# A nanobody against a bacterial DUF2442 domain-containing protein

The target, a bacterial DUF2442 domain-containing protein: MHEVKNALYIKEYIIEIEFENGKKKRIDFKKFLYGEVFEPLNSLKKFKNFRIDKQLGTIVWDTGADFCPDFLYSYMEKIKESQVS

The starting nanobody, with residues numbered sequentially along the chain: QVQLVESGGGLVQAGGSLRLACIASGRLFSGLAVAWFRQAPGKEREFVAAITASGDITYYGESVKGRFTISRDNAKNTVYLQMNRLKPEDTAVYFCAATYLSITHLTEARGYVFWGQGTQVTVSS

Predicted structure:
Amino acid sequence: MHEVKNALYIKEYIIEIEFENGKKKRIDFKKFLYGEVFEPLNSLKKFKNFRIDKQLGTIVWDTGADFCPDFLYSYMEKIKESQVS
Amino acid sequence: QVQLVESGGGLVQAGGSLRLACIASGRLFSGLAVAWFRQAPGKEREFVAAITASGDITYYGESVKGRFTISRDNAKNTVYLQMNRLKPEDTAVYFCAATYLSITHLTEARGYVFWGQGTQVTVSS
Repeated sequence: MHEVKNALYIKEYIIEIEFENGKKKRIDFKKFLYGEVFEPLNSLKKFKNFRIDKQLGTIVWDTGADFCPDFLYSYMEKIKESQVS
Repeated sequence: QVQLVESGGGLVQAGGSLRLACIASGRLFSGLAVAWFRQAPGKEREFVAAITASGDITYYGESVKGRFTISRDNAKNTVYLQMNRLKPEDTAVYFCAATYLSITHLTEARGYVFWGQGTQVTVSS
């Protein structure tokens, strides 16, 4: 549905995701990097080595990890928007 | 954090039916793929069924095809497993699991990052 068009590494575990509709989000992936499939991406070397798979319409890594594009699109991460309690 | 709670397990006679529910807490459930796995005493955990976040694609283990149906209701943050024509070999603890993965590894336990505590299903002859 909401396919990923591009991704740009920013810093640490933050990647800027651009969706096909032109919307851009900076997402901190650190909190998702656990479990057998995702844990290898705690290595920044591996984390930075991503690409967009045009058939899946999302960000993928050679480790076998990817993220559902609708998850990325729906994820609310904006610290500036939330007045965290 | 997503927490998953299974319900609907119990004792049923062979040939009967049960409907399991996996109820999620968390705002992002609609973005997660969900699967059911099961484990019988002394056996390895077995893939049962999976459904993509959108619900468009479902997967089934060979031993349950045609008998079990997985479905989801994102408004209720719930995934269901309808189990028909149950057999004694379906006896197991059934676990609900969820992941951020798109479509890869959805039939493999290693692809899942959130797990429920499990619900017992016992099928008597």

Every structure here is predicted, and every binding outcome is inferred from those predictions rather than measured.

## CDR3 and the target's loops

How does changing the binder's Ser102 to Tyr, in CDR3, compare with the starting design? The mutant is predicted to outperform it and becomes the reference, the best design so far and the base for further substitutions. Serine offers only a backbone hydrogen bond to the target's Asp66. Tyrosine keeps that bond and packs against the target's Met1, Leu56, Cys68 and Pro69, so its ring probably covers a largely nonpolar patch beyond serine's reach. The binder's Ile103 and Thr104 also gain backbone hydrogen bonds to the target's Asp66, though its Leu28 and Leu32 lose some packing.

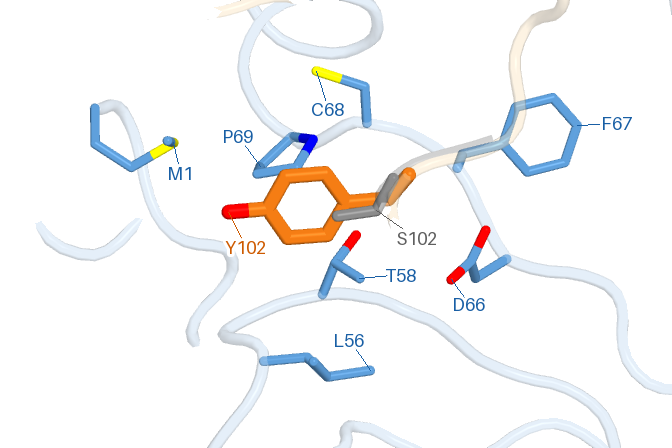
Ser102 to Tyr near the target's Met1, Leu56, Asp66, Cys68 and Pro69, with the old side chain gray, the new one orange and target residues blue. Here and below, any dashes link polar atoms that lie close in one sampled model; the discussion ignores those that don't recur across predictions.

Does changing the binder's Arg110 to Ile improve binding? No, the predicted effect is roughly neutral, and the reference stays. Both side chains rest against the target's Glu36, and isoleucine also reaches the target's Val37. A positive charge seems dispensable at this CDR3 position, at least when nonpolar packing replaces it.

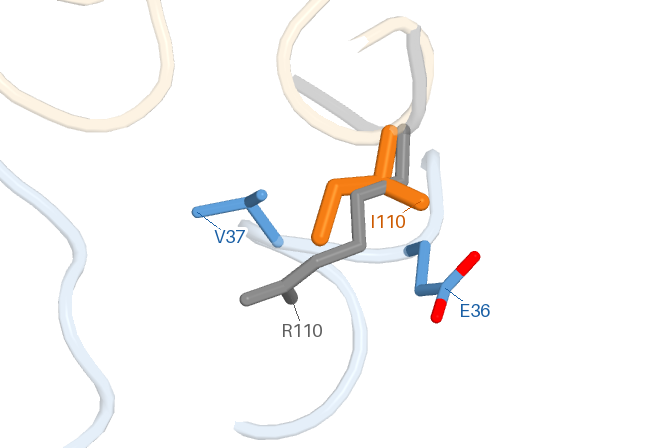
Arg110 to Ile beside the target's Glu36 and Val37.

Does Phe114 to Ile, at the end of the binder's CDR3, undermine what the reference does well? No, it is predicted to build on it, and the substitution is kept. Either side chain only grazes the target's Tyr34. Elsewhere, the binder's Tyr100 gains packing on that tyrosine, and its Leu28 settles against the target's Ser74 and Tyr75. The benefit may be indirect, with a smaller side chain letting the loops seat better.

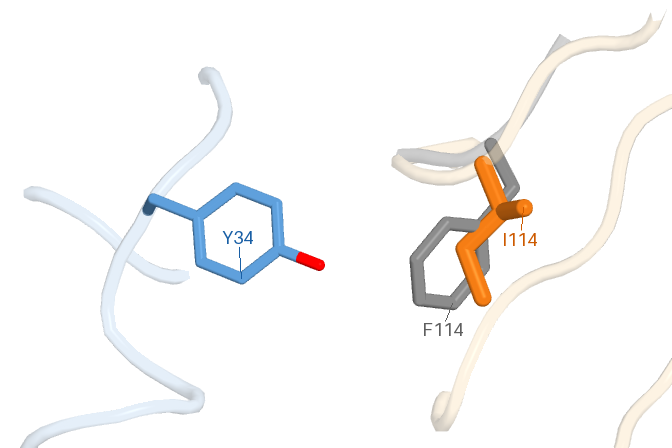
Phe114 to Ile near the target's Tyr34.

Do Tyr100 to Arg and Tyr102 to Asp together make the binder stickier? No, it is predicted to be far less sticky, and both are discarded. In the reference, the binder's Tyr100 sits among the target's aromatic Phe32, Tyr34, Phe38, Phe67 and Phe71. The mutant has no reliable bound arrangement to inspect. Putting charges where two rings meet mostly nonpolar surfaces is plausibly costly, but their separate effects are unknown.

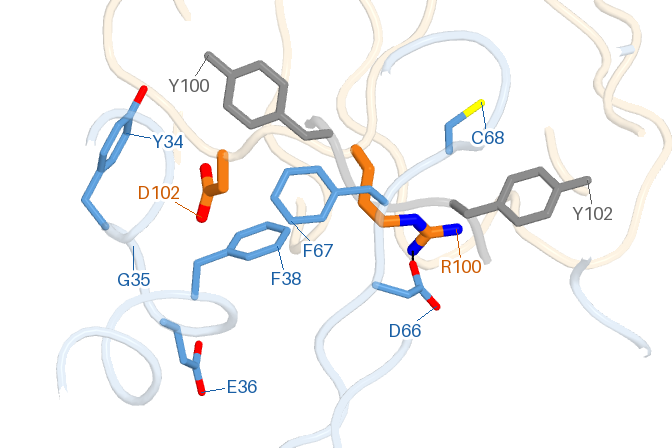
Tyr100 to Arg and Tyr102 to Asp, with the target's Tyr34, Phe38, Asp66, Phe67 and Cys68.

After Tyr102 to Asn, does the binder hold the target more or less avidly? Less avidly, the prediction says, so tyrosine stays. Asparagine keeps the backbone hydrogen bond to the target's Asp66 and touches Cys68, but loses the target's Met1, Leu56 and Pro69. The binder's Ile103 and Thr104 lose hydrogen bonds too. As with serine, a small polar side chain seems to leave this patch underfilled.

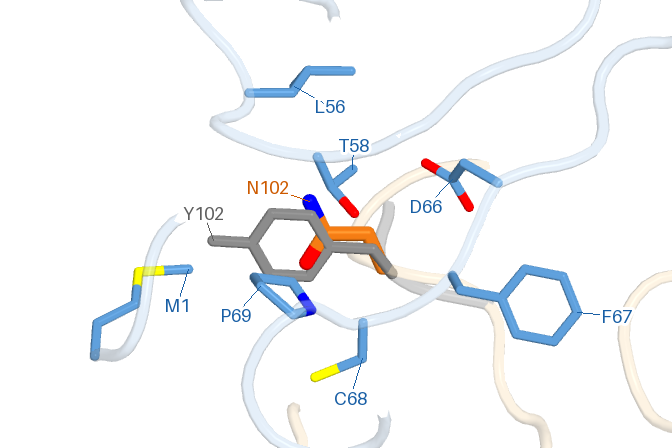
Tyr102 to Asn among the target's Met1, Leu56, Asp66, Cys68 and Pro69.

## CDR1 and the helix around the target's Phe71

Does binding drop when the binder's Leu32 becomes Asp? Yes, predicted binding drops sharply, and the mutant is set aside. Leucine in CDR1 packs on the target's Phe71, which aspartate scarcely reaches. The binder's Leu28 also comes away from the target's Phe71, Ser74 and Tyr75. A short, charged side chain probably suits this greasy surface so poorly that its neighbor loses hold as well.

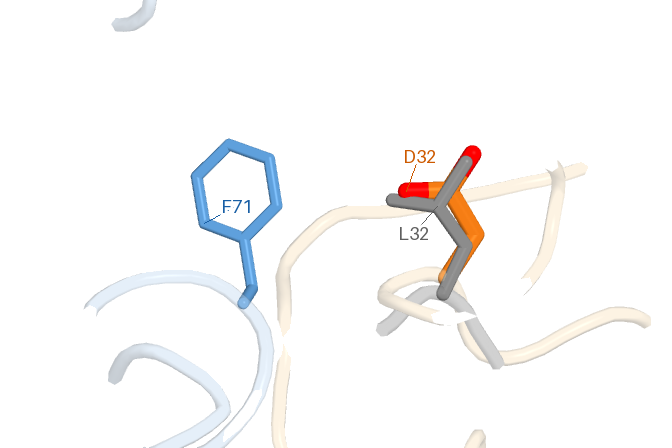
Leu32 to Asp beside the target's Phe71.

## The center and edges of the interface

How does the binder fare with Ala53 to Ser in CDR2 and Leu101 to Ile in CDR3? It is predicted to underperform the reference, and neither is kept. Alanine and serine alike only brush the target's Cys68. Leucine lies against the target's Val37, Phe38, Ala65 and Asp66, whereas isoleucine keeps only Val37 and Phe38. Branching closer to the backbone may spoil the fit, though the serine could also contribute.

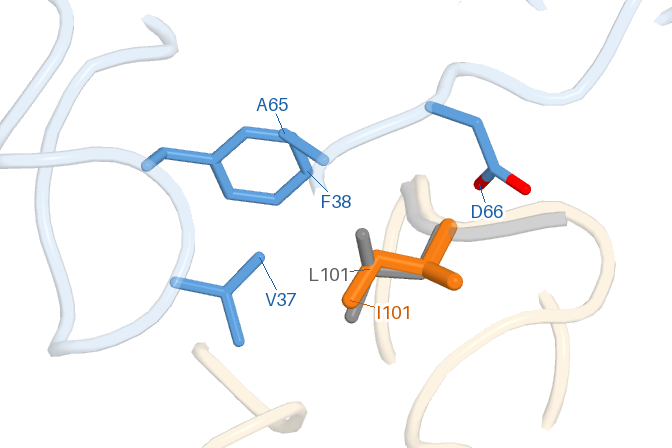
Leu101 to Ile with the target's Val37, Phe38, Ala65 and Asp66.

Does pairing Leu101 to Ile with Tyr102 to Thr in the binder improve binding? No, predicted binding is far worse, and the reference stands. The complex is too uncertain for its contacts to be read. Threonine is probably too small to replace the ring, but the effects of these adjacent substitutions cannot be separated.

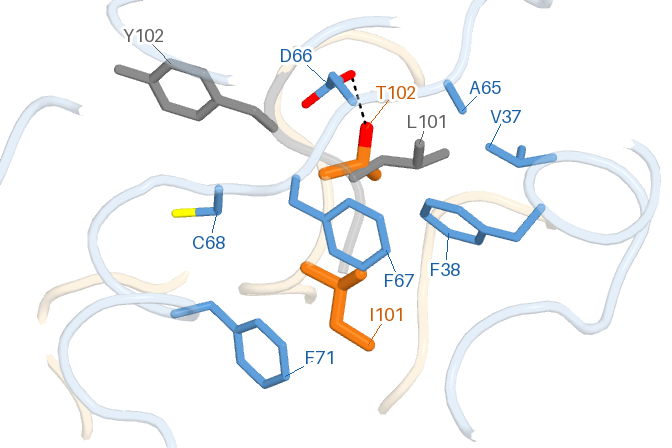
Tyr102 to Thr and Leu101 to Ile, with the target's Val37, Phe38, Ala65, Asp66 and Cys68.

Does changing the binder's Tyr100 to Ile undermine the reference's hold? Yes, the prediction is weaker, so tyrosine remains. Isoleucine still packs on the target's Phe32, Phe38, Phe67 and Phe71, and keeps the backbone-to-backbone hydrogen bond with the target's Cys68. It loses both packing and a hydrogen bond with the target's Tyr34. Being hydrophobic is apparently only part of the job, and tyrosine's reach and hydroxyl may supply the rest.

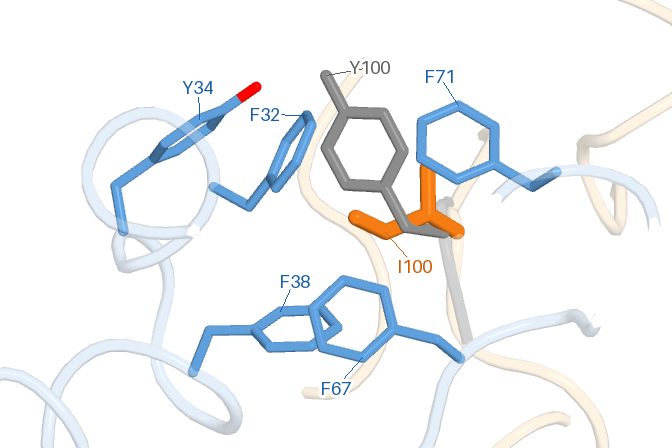
Tyr100 to Ile among the target's Phe32, Tyr34, Phe38, Phe67 and Phe71.

Does Leu101 to Met make the binder stickier? No, it is modelled as less sticky and is not carried forward. Methionine retains the target's Val37, Phe38 and Ala65 but not Asp66, while the binder's Ile103 and Thr104 lose hydrogen bonds to the target's Asp66 and Gly64, respectively. Leucine's particular shape may help position this stretch of CDR3, which would also fit the isoleucine mutants.

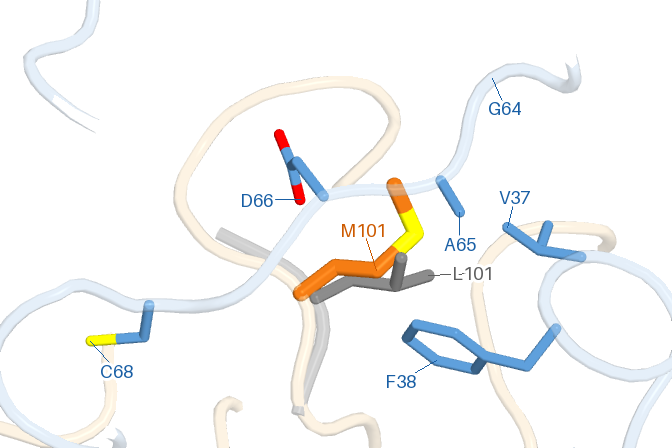
Leu101 to Met with the target's Val37, Phe38, Gly64, Ala65 and Asp66.

With Arg110 changed to His, does the binder attach more or less avidly? Less avidly, according to the prediction, so arginine stays. In this reference it forms a salt bridge with the target's Glu36, which the shorter, mostly uncharged histidine merely packs against. Since isoleucine is tolerated earlier, charge cannot be the whole story. Histidine may fall short because it offers neither the salt bridge nor isoleucine's packing on the target's Val37.

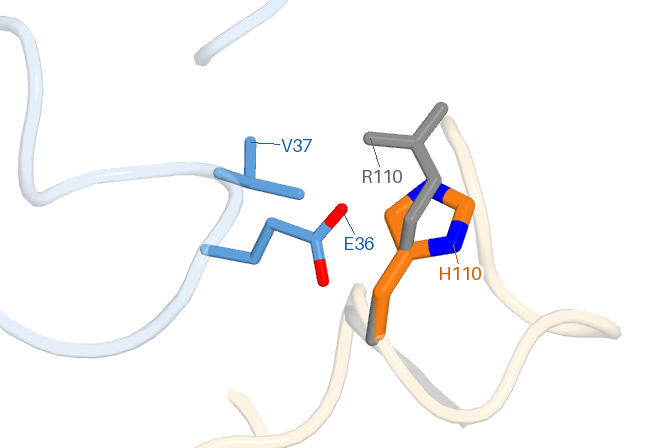
Arg110 to His beside the target's Glu36 and Val37.

Does binding drop when the binder carries both Leu28 to Arg and Leu101 to Ile? Yes, it is predicted to drop, and both are left behind. Leucine 28 packs on the target's Phe71, Ser74 and Tyr75, while arginine finds no lasting contact. Isoleucine again misses the target's Ala65 and Asp66. Either loss of packing could account for the result.

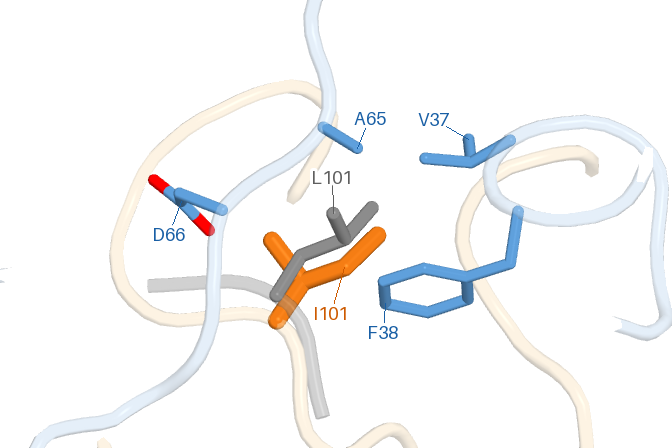
Leu101 to Ile near the target's Val37, Phe38, Ala65 and Asp66.

## Around the target's Gly64 and Asp66

How does Ile103 to Leu, in the binder's CDR3, compare with the reference? It is predicted to outperform it and becomes the new reference. Both residues make a backbone hydrogen bond to the target's Asp66, and leucine actually loses packing on the target's Leu56 in this model. The contacts do not explain the gain.

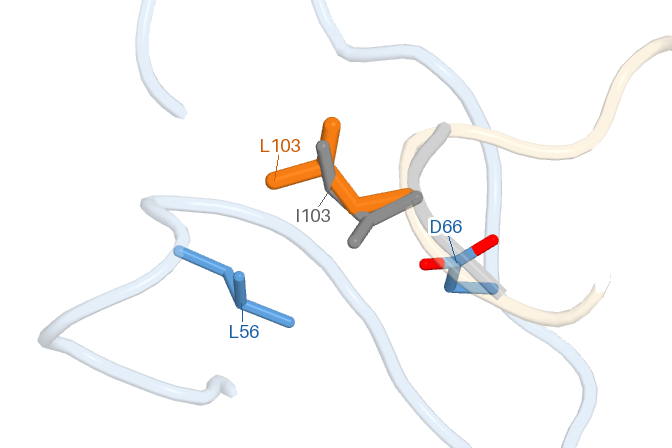
Ile103 to Leu beside the target's Leu56 and Asp66.

Do the binder substitutions Asp56 to Arg and His105 to Phe improve binding? Yes, predicted binding improves, and both are carried forward. Position 56, in CDR2, has no consistent contact with the target before or after. At 105, histidine packs on the target's Val37, and phenylalanine extends that to Gly64. The binder's Tyr102 and Thr104 also engage the target's Asp66 more fully. A more hydrophobic ring plausibly suits this spot, but neither substitution is tested alone, so the credit belongs to the pair.

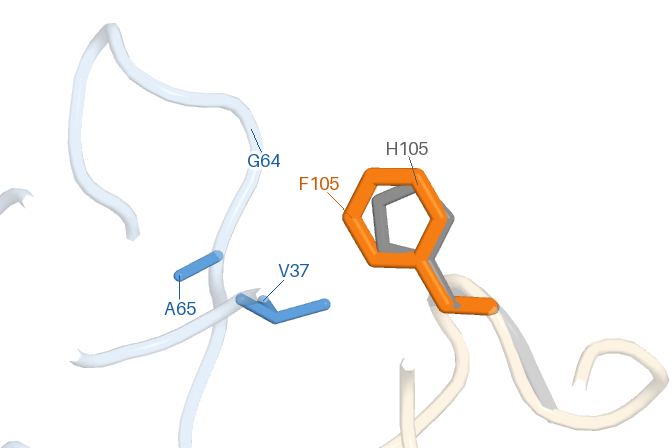
His105 to Phe with the target's Val37, Gly64 and Ala65.

Does Tyr102 to Asn undermine the binder in this updated reference? Yes, predicted binding falls steeply, and tyrosine is retained. Asparagine touches the target's Thr58 and Cys68 but gives up packing on Met1, Asp66 and Pro69. The binder's Leu103 and Thr104 lose backbone hydrogen bonds to the target's Asp66, and Thr104 also loses its bond to the target's Gly64. The ring seems to brace the neighboring residues as well as supplying its own contacts.

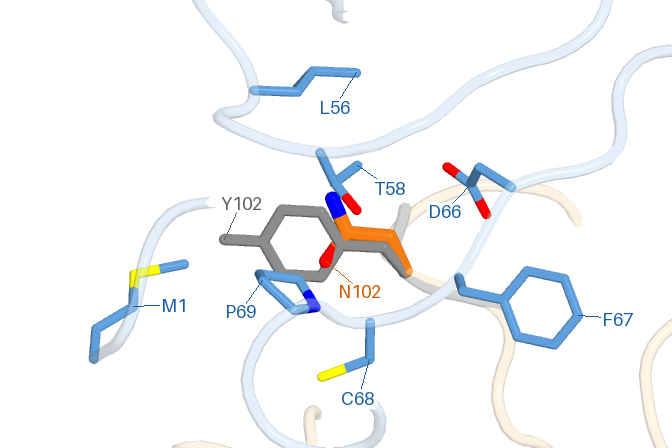
Tyr102 to Asn with the target's Met1, Thr58, Asp66, Cys68 and Pro69.

Does Leu103 to Arg make the binder stickier? No, it is predicted to be about equally sticky, so leucine stays. Here leucine does pack on the target's Leu56, and arginine does likewise, presumably through its long carbon stem. Both keep the backbone hydrogen bond to the target's Asp66, which needs no particular side chain.

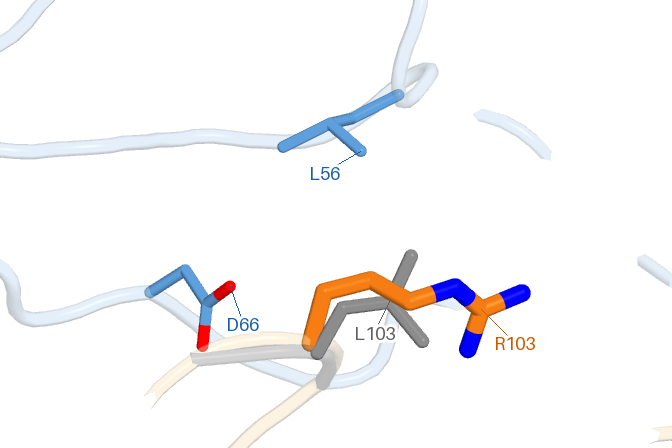
Leu103 to Arg beside the target's Leu56 and Asp66.

After Thr104 to Met and Phe105 to Met, does the binder hold on more or less avidly? Much less avidly in the prediction, and neither is adopted. Threonine hydrogen-bonds to the target's Asp66 and to the backbone of the target's Gly64, whereas methionine only packs against them. At 105, methionine keeps phenylalanine's partners, the target's Val37 and Gly64. The lost hydrogen bonds are the likelier cause, although the pairing leaves that unproven.

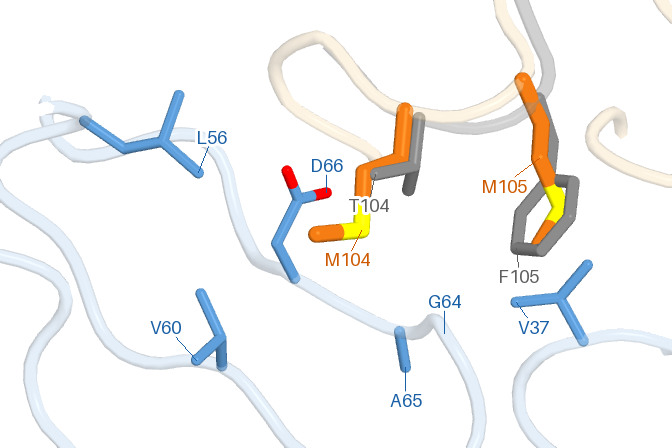
Thr104 to Met and Phe105 to Met, with the target's Val37, Gly64, Ala65 and Asp66.

Does binding drop when the binder combines Tyr102 to Asn with Leu103 to Arg? Yes, predicted binding drops heavily, and the reference is unchanged. Asparagine misses the target's Met1 and Pro69, arginine misses the target's Leu56, and the binder's Thr104 loosens its hold on the target's Asp66. A salt bridge from the binder's Arg110 to the target's Glu36 does not compensate. Alone, Arg103 is neutral and Asn102 is very costly, so losing the tyrosine probably drives the result.

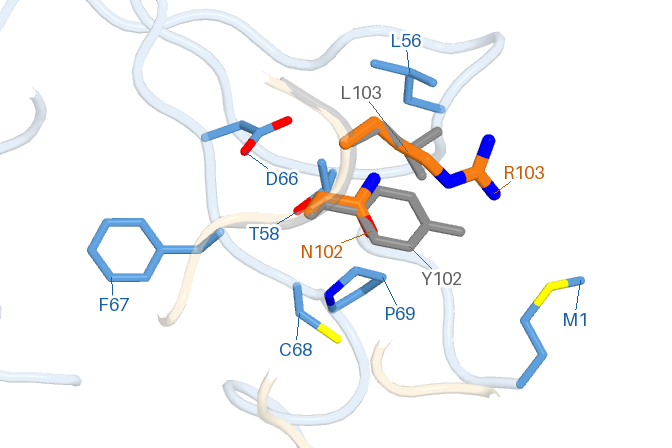
Tyr102 to Asn and Leu103 to Arg, with the target's Met1, Leu56, Asp66, Cys68 and Pro69.

## CDR1 beside the target's Asp70

How does Gly31 to Met, in the binder's CDR1, measure up against the reference? It is predicted to match it and is not kept. Glycine only skims the target's Cys68 and Phe71, while methionine packs on the target's Asp70, Phe71 and Ser74. The cost of immobilizing a flexible side chain may offset that extra contact.

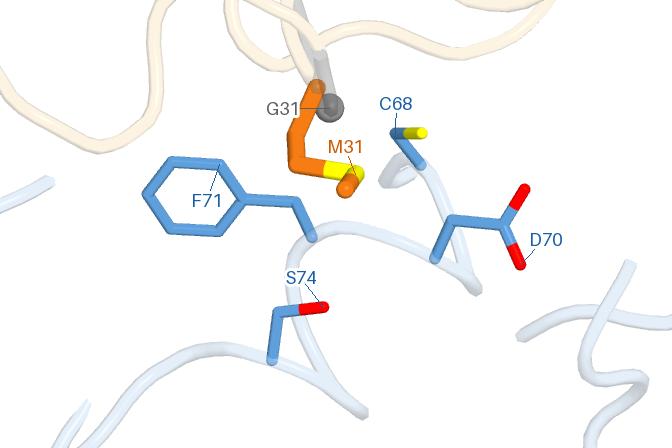
Gly31 to Met with the target's Cys68, Asp70, Phe71 and Ser74.

## What this target wants from a binder

The best design carries Asp56 to Arg, Ser102 to Tyr, Ile103 to Leu, His105 to Phe and Phe114 to Ile. It has a confidently modelled interface and is predicted to bind far better than the start.

Its sequence: QVQLVESGGGLVQAGGSLRLACIASGRLFSGLAVAWFRQAPGKEREFVAAITASGRITYYGESVKGRFTISRDNAKNTVYLQMNRLKPEDTAVYFCAATYLYLTFLTEARGYVIWGQGTQVTVSS

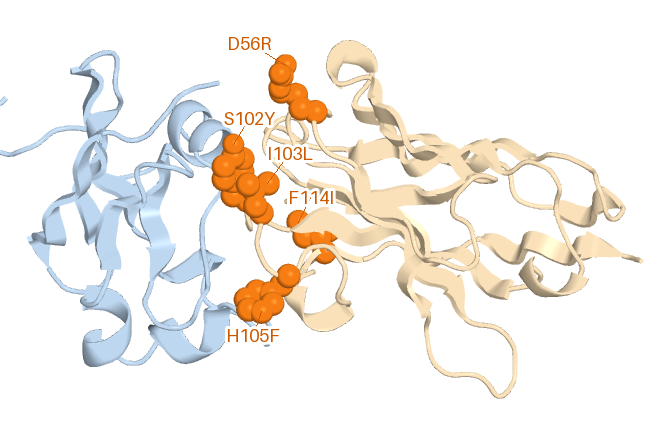
The whole final complex, with the target pale blue, the binder pale orange and side chains that differ from the start as orange spheres.

The predictions favor an interface carried by the binder's CDR3. Tyrosine at 100 fits the target's aromatic cluster and hydrogen-bonds to its Tyr34. Leucine at 101 covers the target's Val37 and Phe38, and tyrosine at 102 spans the patch around its Met1, Cys68 and Pro69. Hydrogen bonds from the binder's 102 to 104 fasten the loop to the target's Asp66 and Gly64, with threonine apparently well suited to 104. In CDR1, nonpolar side chains at 28 and 32 are favored against the target's Phe71.

Around this core, the predictions prefer leucine or arginine at the binder's 103, arginine or isoleucine at 110, and isoleucine over phenylalanine at 114. Phe105 and Arg56 are supported only as a pair.

The predictions argue against small polar residues at the binder's 102, aspartate at 32, histidine at 110, and even hydrophobic replacements such as isoleucine at 100 or methionine at 101. Charges at 28 and 100, isoleucine at 101 and methionines at 104 and 105 also look risky, though they are seen only in combinations.